Designing a minibinder against a phage glutaredoxin family protein

A binder for this site has to cover greasy side chains, including methionines, leucines and a proline, while accommodating the charged and polar groups among them. Burying hydrocarbon pays, but stripping water from a polar group is costly unless a partner replaces it. The target was a glutaredoxin family protein from an unclassified Caudoviricetes phage, possibly just one domain of it. All structures and binding effects here were computed, not measured.

Target sequence: MITIYGKTNCPSCVTAKALLDSKSIGYEYKQLDKDYTVDDLMTVFMEHGVNPRAGLPLVVEDGNVLTLEELKTL

Starting binder, 94 residues: MSRAERRSKLVTLMLLLFGKMQEILENGGAEIIPSVDLDGGDEDLDALMDAIAESDLTDDELSADEARELHREDRAEIRRDARRFIRYLKRRAQ

Predicted starting complex, target first:
């Protein structure tokens, strides 16, 4: 139930995946311009009350946005 | 700059721009240029975007020169997505 919204050339996106992989936690990875658009991304930010300046990766667990620090503690 | 690298930086620019636009709308326009009408046409939105761009939309991976070049070269995509974002913000506020 974790979804990562990411893009190409994104080291933090790689870090998020590596953290979850290291903990054997399942997730869905969505790639910008492949799996979703910028419009879709803006809708996701708005639905979760997150300002777009937070950037990518955007990590969502059951409707809650998680930071990279929070991923480390899972 | 590779195509993928350029796209990544363009997305960074758009997220910074859209984030600032949202901040201005949510804070009652304290930083809004007075002559700009967010309900207006494309020219008013362009003026807002130009004004925000002059406030140095930069990031660790995005210099001011790069942001200015991307804004100019990809203006149509940026304007289209910014207008959709503004309309969405206004509908949500209703």
């Amino acid at each position: 139930m974790i979804t990562i919204y990411g893009k190409t050339n994104c080291p933090s996106c790689v870090t998020a995946k590596a953290l979850l992989d290291s903990k054997s936690i399942g997730y869905e990875y969505k790639q910008l311009d492949k799996d979703y658009t910028v419009d879709d991304l803006m809708t996701v930010f708005m639905e979760h009350g997150v300002n777009p300046r937070a950037g990518l990766p955007l990590v969502v667990e059951d409707g809650n946005v998680l930071t990279l620090e929070e991923l480390k503690t899972l | 700059m590779s195509r993928a690298e350029r796209r990544s930086k363009l997305v960074t620019l758009m997220l910074l721009l859209f984030g600032k636009m949202q901040e201005i709308l949510e804070n009652g326009g304290a930083e809004i240029i007075p002559s700009v009408d967010l309900d207006g046409g494309d020219e008013d939105l362009d003026a807002l975007m130009d004004a925000i761009a002059e406030s140095d939309l930069t990031d660790d991976e995005l210099s001011a020169d790069e942001a200015r070049e991307l804004h100019r070269e990809d203006r149509a995509e940026i304007r289209r997505d910014a207008r959709r974002f503004i309309r969405y913000l206004k509908r949500r506020a209703q």

The binder faced the target with its first and fourth helices. Each candidate was made from the baseline, the best design up to that point.

1. Our model suggested that Ile32 to Glu left recognition of the target about the same. Neither side chain at this position in the binder's second helix made steady contact with the target, so the new charge had no evident partner. The baseline stayed.

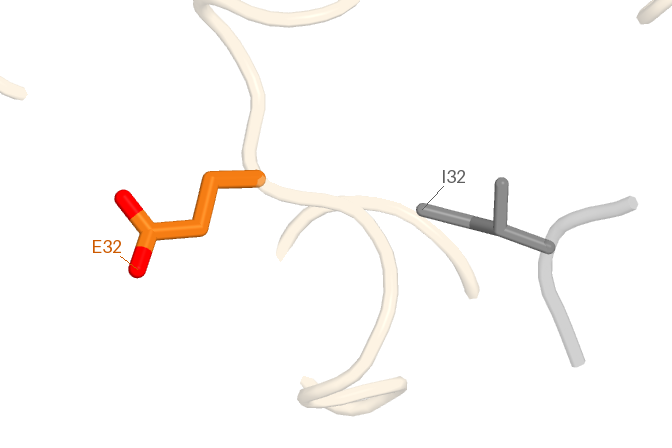
Ile32 to Glu, with the old binder overlaid on the new pose and no target residue near enough to draw; close-ups show old side chains in gray, new ones in orange and target residues in blue. In every panel, a dashed line is a polar contact in that particular model; a bond that most other predictions lack is treated as absent in the text.

2. The sequence containing Glu23 to Asp, Pro34 to Gln and Asp59 to Asn was predicted to bind more tightly. In the first helix, Glu23 had only grazed the target's Asn51, whereas the shorter Asp hydrogen-bonded to it and formed a salt bridge with the target's Arg53. The other two positions, in the second helix and a loop, had no steady contacts. Asp23 was the plausible contributor, though this candidate could not isolate it. All three mutations entered the baseline.

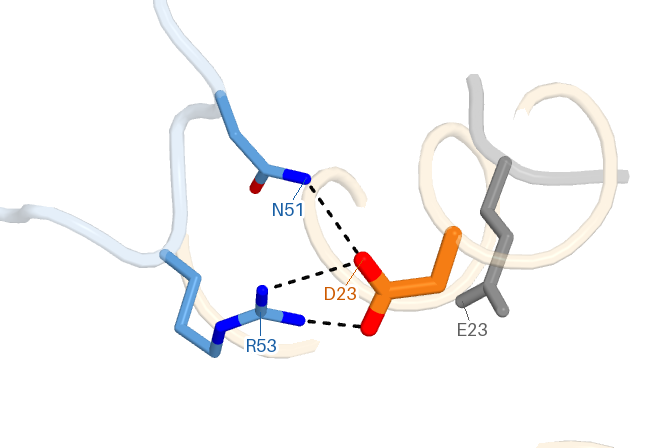
Glu23 to Asp beside target residues Asn51 and Arg53.

3. As a variant of that baseline, Gly19 to Glu was a much weaker predicted binder. This first-helix glycine lay lightly against the target's Asn51, Pro52 and Arg53. Glu pressed against Pro52, while the binder's Leu15 lost that proline and its Asp23 lost the hydrogen bond to Asn51. A side chain here probably crowded a close approach, and the mutation was dropped.

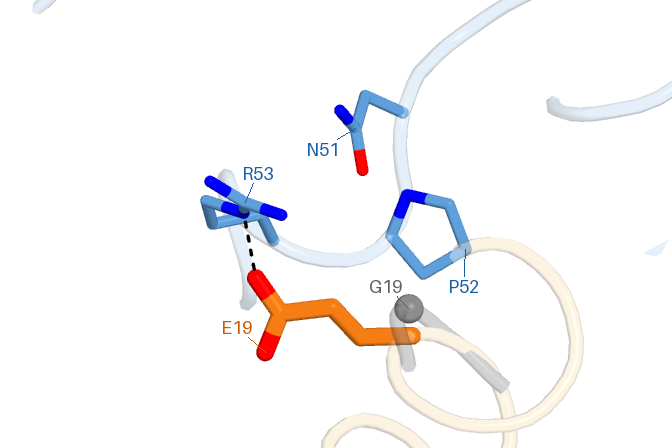
Gly19 to Glu with the target's Asn51, Pro52 and Arg53.

4. Under Leu48 to Phe, predicted affinity went up. Neither residue, in the binder's third helix, touched the target steadily, so the contacts did not explain the gain. Phe48 was carried forward.

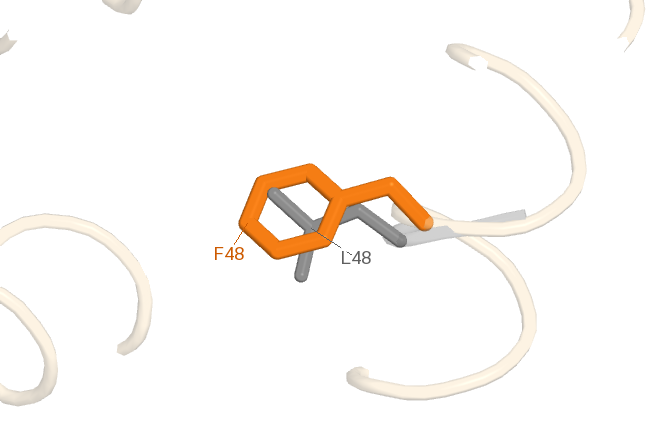
Leu48 to Phe, with no target residue close enough to draw.

5. Checked in silico, His71 to Leu looked like a wash. This part of the binder's fourth helix had no lasting target contact before or after, leaving the greasier side chain no target surface to cover. His71 stayed.

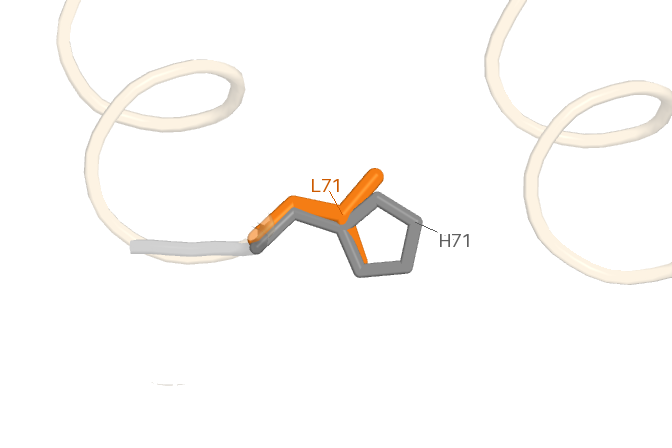
His71 to Leu, with no target residue in drawing range.

6. Our model suggested that Glu5 to Gln, Val11 to Tyr and Phe85 to Val together greatly hindered recognition. In the first helix, Gln5 leaned more fully on the target's Asn9, and Tyr11 reached beyond Leu32 to Lys7 and Asp33, hydrogen-bonding to the latter. In the fourth helix, however, Val85 kept the target's Met42 but lost Met46 and Pro52. The new contacts may not have made up for the lost hydrophobic cover, though blame could not be assigned to one mutation. None was kept.

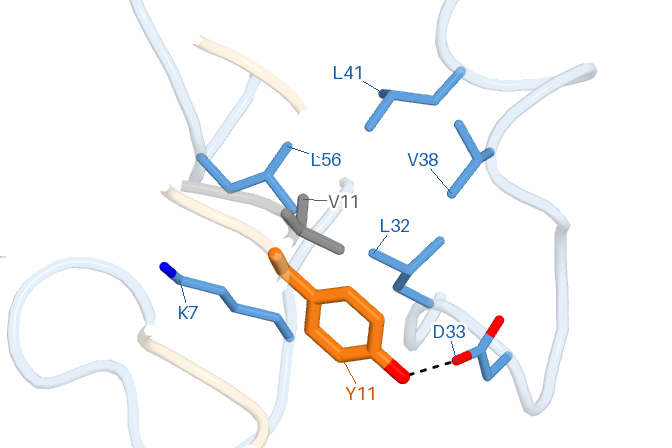
Val11 to Tyr among target residues Lys7, Leu32, Asp33, Val38, Leu41 and Leu56.

7. The sequence containing Leu15 to Met, Gly19 to Leu and Asp81 to Glu was predicted to bind far more loosely. The first helix's Leu15 had nestled against the target's Leu41, Phe45, Pro52 and Gly55; Met gave up Leu41 and Pro52 and picked up Ala54. Leu19 lost the backbone hydrogen bond that glycine made to the target's Asn51 in this baseline. Glu81, in the fourth helix, gained contact with the target's Val38, Asp39 and Met42 but still put negative charge beside Asp39. Any of these could have contributed, and the set was discarded.

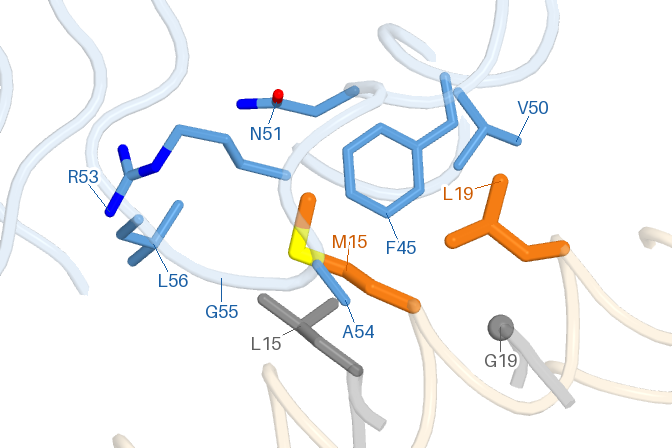
Leu15 to Met and Gly19 to Leu, with the target's Phe45 and nearby residues including Asn51, Ala54 and Gly55.

8. As a variant of the baseline, Arg7 to Gln was a weaker predicted binder. Arg7, early in the first helix, had formed a salt bridge with the target's Asp33. Gln still touched and hydrogen-bonded to that aspartate, but a neutral amide apparently could not replace the positive charge. Arg7 stayed.

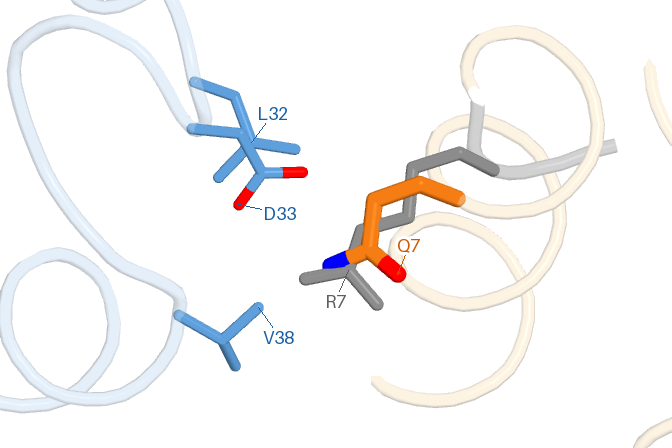
Arg7 to Gln near the target's Leu32, Asp33 and Val38.

9. Under Arg7 to Ala, Asp23 to Gly and Arg84 to Lys, predicted affinity fell sharply. Ala7 lost the salt bridge to the target's Asp33, and Gly23 lost the bonds to Asn51 and Arg53. In the fourth helix, Lys84 preserved a salt bridge with the target's Asp39, but not arginine's hydrogen bonds to the Asp39 backbone and Thr43, or its contact with Met46. Arginine's broad tip can engage more partners than lysine's amine. The separate costs were unresolved, and all three were dropped.

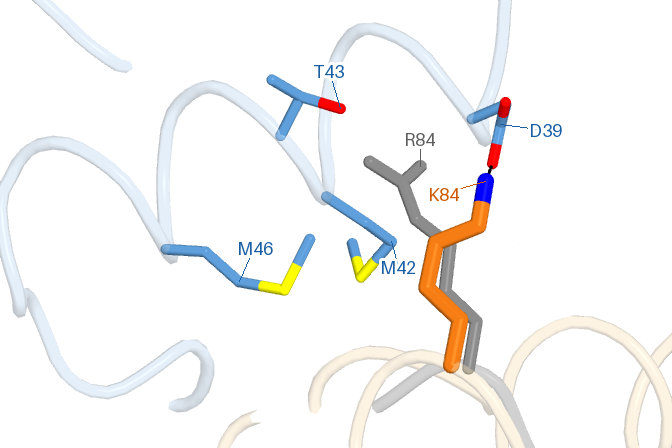
Arg84 to Lys with target residues Asp39, Met42, Thr43 and Met46.

10. Checked in silico, Leu15 to Phe looked like a downgrade. The ring kept the target's Leu41, Phe45 and Pro52, lost Gly55 and reached Val38 and Met42, while its backbone hydrogen-bonded to that of Arg53. Wider contact did not help, perhaps because a flat ring fitted the hollow less well than branched leucine. Leu15 stayed.

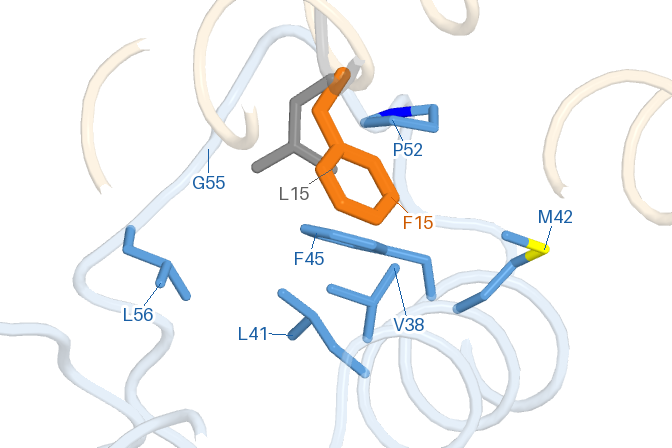
Leu15 to Phe amid the target's Val38, Leu41, Met42, Phe45, Pro52, Gly55 and Leu56.

11. Our model suggested that Leu15 to Ala severely hindered recognition. All of leucine's hydrophobic contacts vanished, leaving only a backbone hydrogen bond to the target's Arg53. A methyl group probably left the hollow unfilled, which cost more than the oversized ring had. It was not kept.

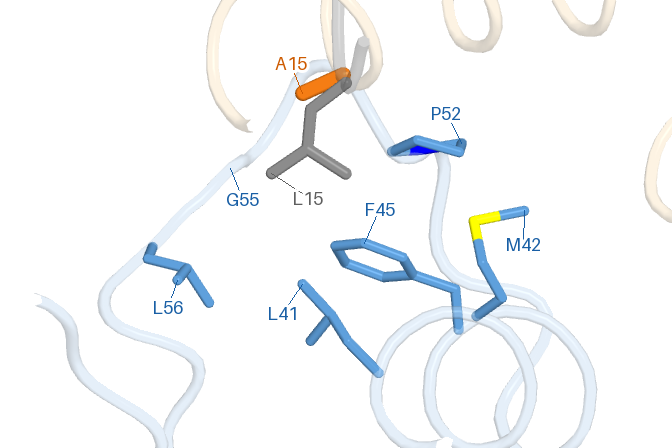
Leu15 to Ala facing target residues Leu41, Met42, Phe45, Pro52, Gly55 and Leu56.

12. The sequence containing Phe85 to Val alone was predicted to bind more loosely. Phe had spanned the target's Met42, Met46 and Pro52; Val held the methionines but missed the proline. This position seemed to need the ring's reach, so Phe85 remained. The loss was smaller than in candidate 6, suggesting that the other mutations there had added to the harm.

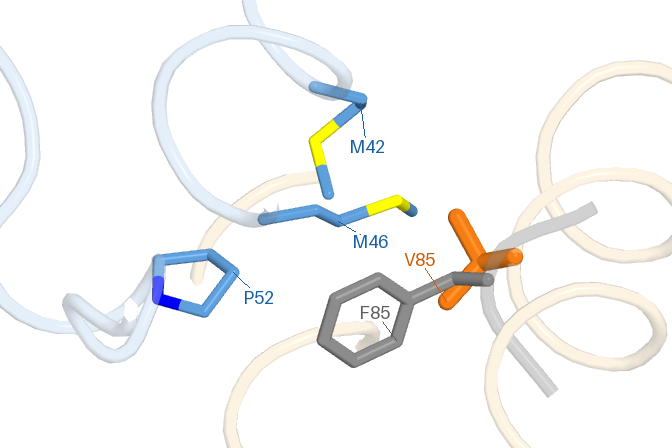
Phe85 to Val against the target's Met42, Met46 and Pro52.

13. As a variant of the baseline, Leu15 to Lys was a far weaker predicted binder. Lys kept the target's Pro52 and Gly55, lost Leu41 and Phe45, and brought its positive charge close to the target's Lys7. Poor filling and charge repulsion were both likely costs, and it was discarded.

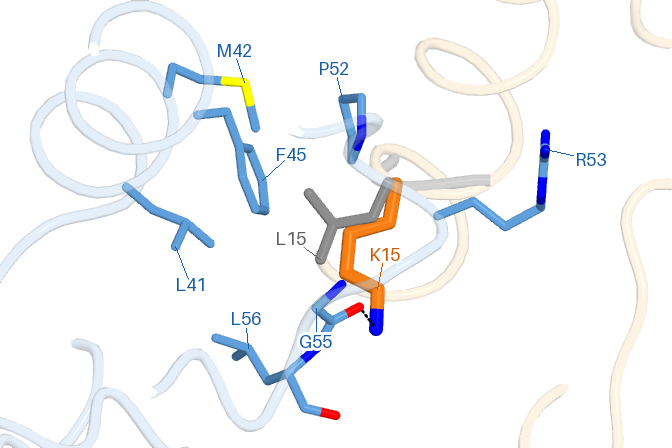
Leu15 to Lys, with target residues including Leu41, Phe45, Pro52 and Gly55.

14. Under Gly19 to Gln, predicted affinity dropped steeply. Gln merely brushed the target's Pro52 and Arg53, the backbone hydrogen bond to Asn51 disappeared, and the binder's Leu15 lost Leu41 and Pro52. Since neutral Gln fared as poorly as Glu, bulk was a likelier problem than charge. Gly19 stayed.

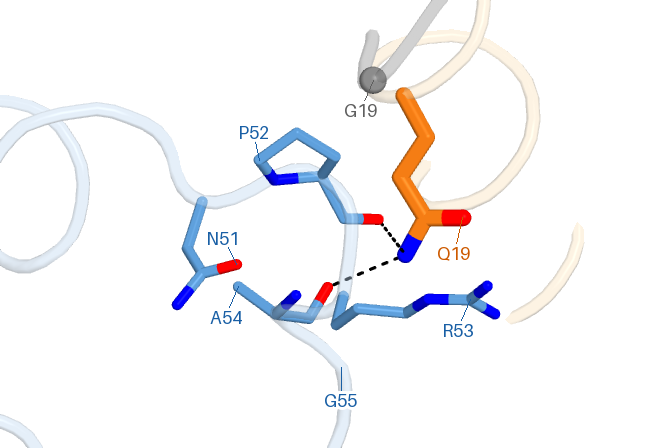
Gly19 to Gln beside the target's stretch from Asn51 to Gly55.

15. Checked in silico, Asp23 to Glu looked like a step down. This reversal kept the salt bridge with the target's Arg53 but lost the hydrogen bond to Asn51. The shorter acid apparently placed its carboxylate where it could serve both, supporting a role for Asp23 in candidate 2. Asp was retained.

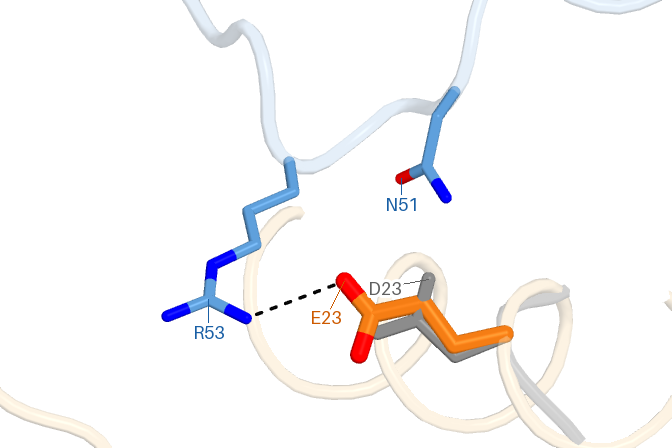
Asp23 to Glu with the target's Asn51 and Arg53.

16. Our model suggested that Asp81 to His enhanced recognition. Asp81 had held its negative charge near the target's Asp39. His instead hydrogen-bonded to Asp39 and rested against both it and Val38, probably turning a repulsion into an attraction. His81 joined the baseline.

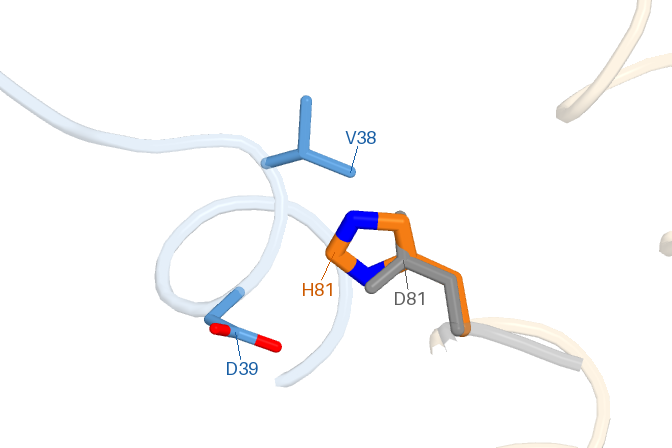
Asp81 to His next to target residues Val38 and Asp39.

17. The sequence containing Gln22 to Trp was predicted to bind about as tightly as the baseline. In the first helix, Gln22 had touched the target's Asn51 and Pro52 and hydrogen-bonded to the Gly49 backbone. Trp lost that bond but lay across Gly49 through Pro52, perhaps an even trade. Gln22 stayed.

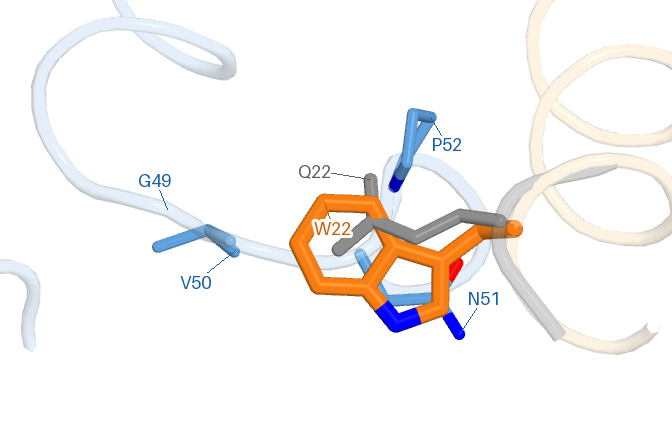
Gln22 to Trp along the target's Gly49, Val50, Asn51 and Pro52.

The best design was candidate 16, carrying Glu23 to Asp, Pro34 to Gln, Leu48 to Phe, Asp59 to Asn and Asp81 to His. It was predicted to bind far better than the start, with a confidently modelled interface.

Final binder: MSRAERRSKLVTLMLLLFGKMQDILENGGAEIIQSVDLDGGDEDLDAFMDAIAESDLTNDELSADEARELHREDRAEIRRHARRFIRYLKRRAQ

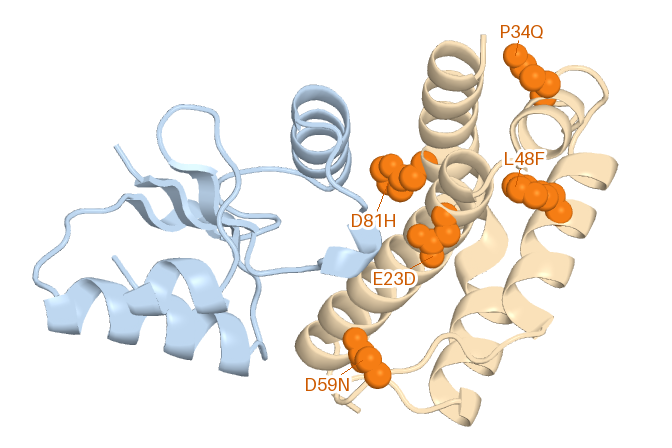
The final complex, with the target in pale blue, the binder in pale orange and side chains that differ from the start as orange spheres.

For this target, the predictions favored a well-fitted hydrophobic center. Binder position 15 did best as leucine, against the target's Leu41, Phe45, Pro52 and Gly55, and position 85 preferred phenylalanine to valine for spanning Met42, Met46 and Pro52. The binder's Val11, Met14, Phe18 and Tyr88 extended that cover, though none was tested alone. Position 19 favored glycine, apparently to leave room beside the target's Asn51 and Pro52.

Around that center, the predictions favored matched polar partners: arginine at binder position 7 for the target's Asp33, aspartate at 23 for Asn51 and Arg53, and histidine at 81 for Asp39. The binder's Arg84 also engaged Asp39, and its Ser8, Thr12 and Glu61 met the target's Lys7, though their individual worth was not established. Position 22 accepted Gln or Trp, and Phe48 was favored without an evident interface reason. The changes to avoid, by these predictions, were bulk at 19, a small, oversized or positive side chain at 15, shrinking 85, neutralizing 7, lengthening the acid at 23, and placing an acid beside the target's Asp39.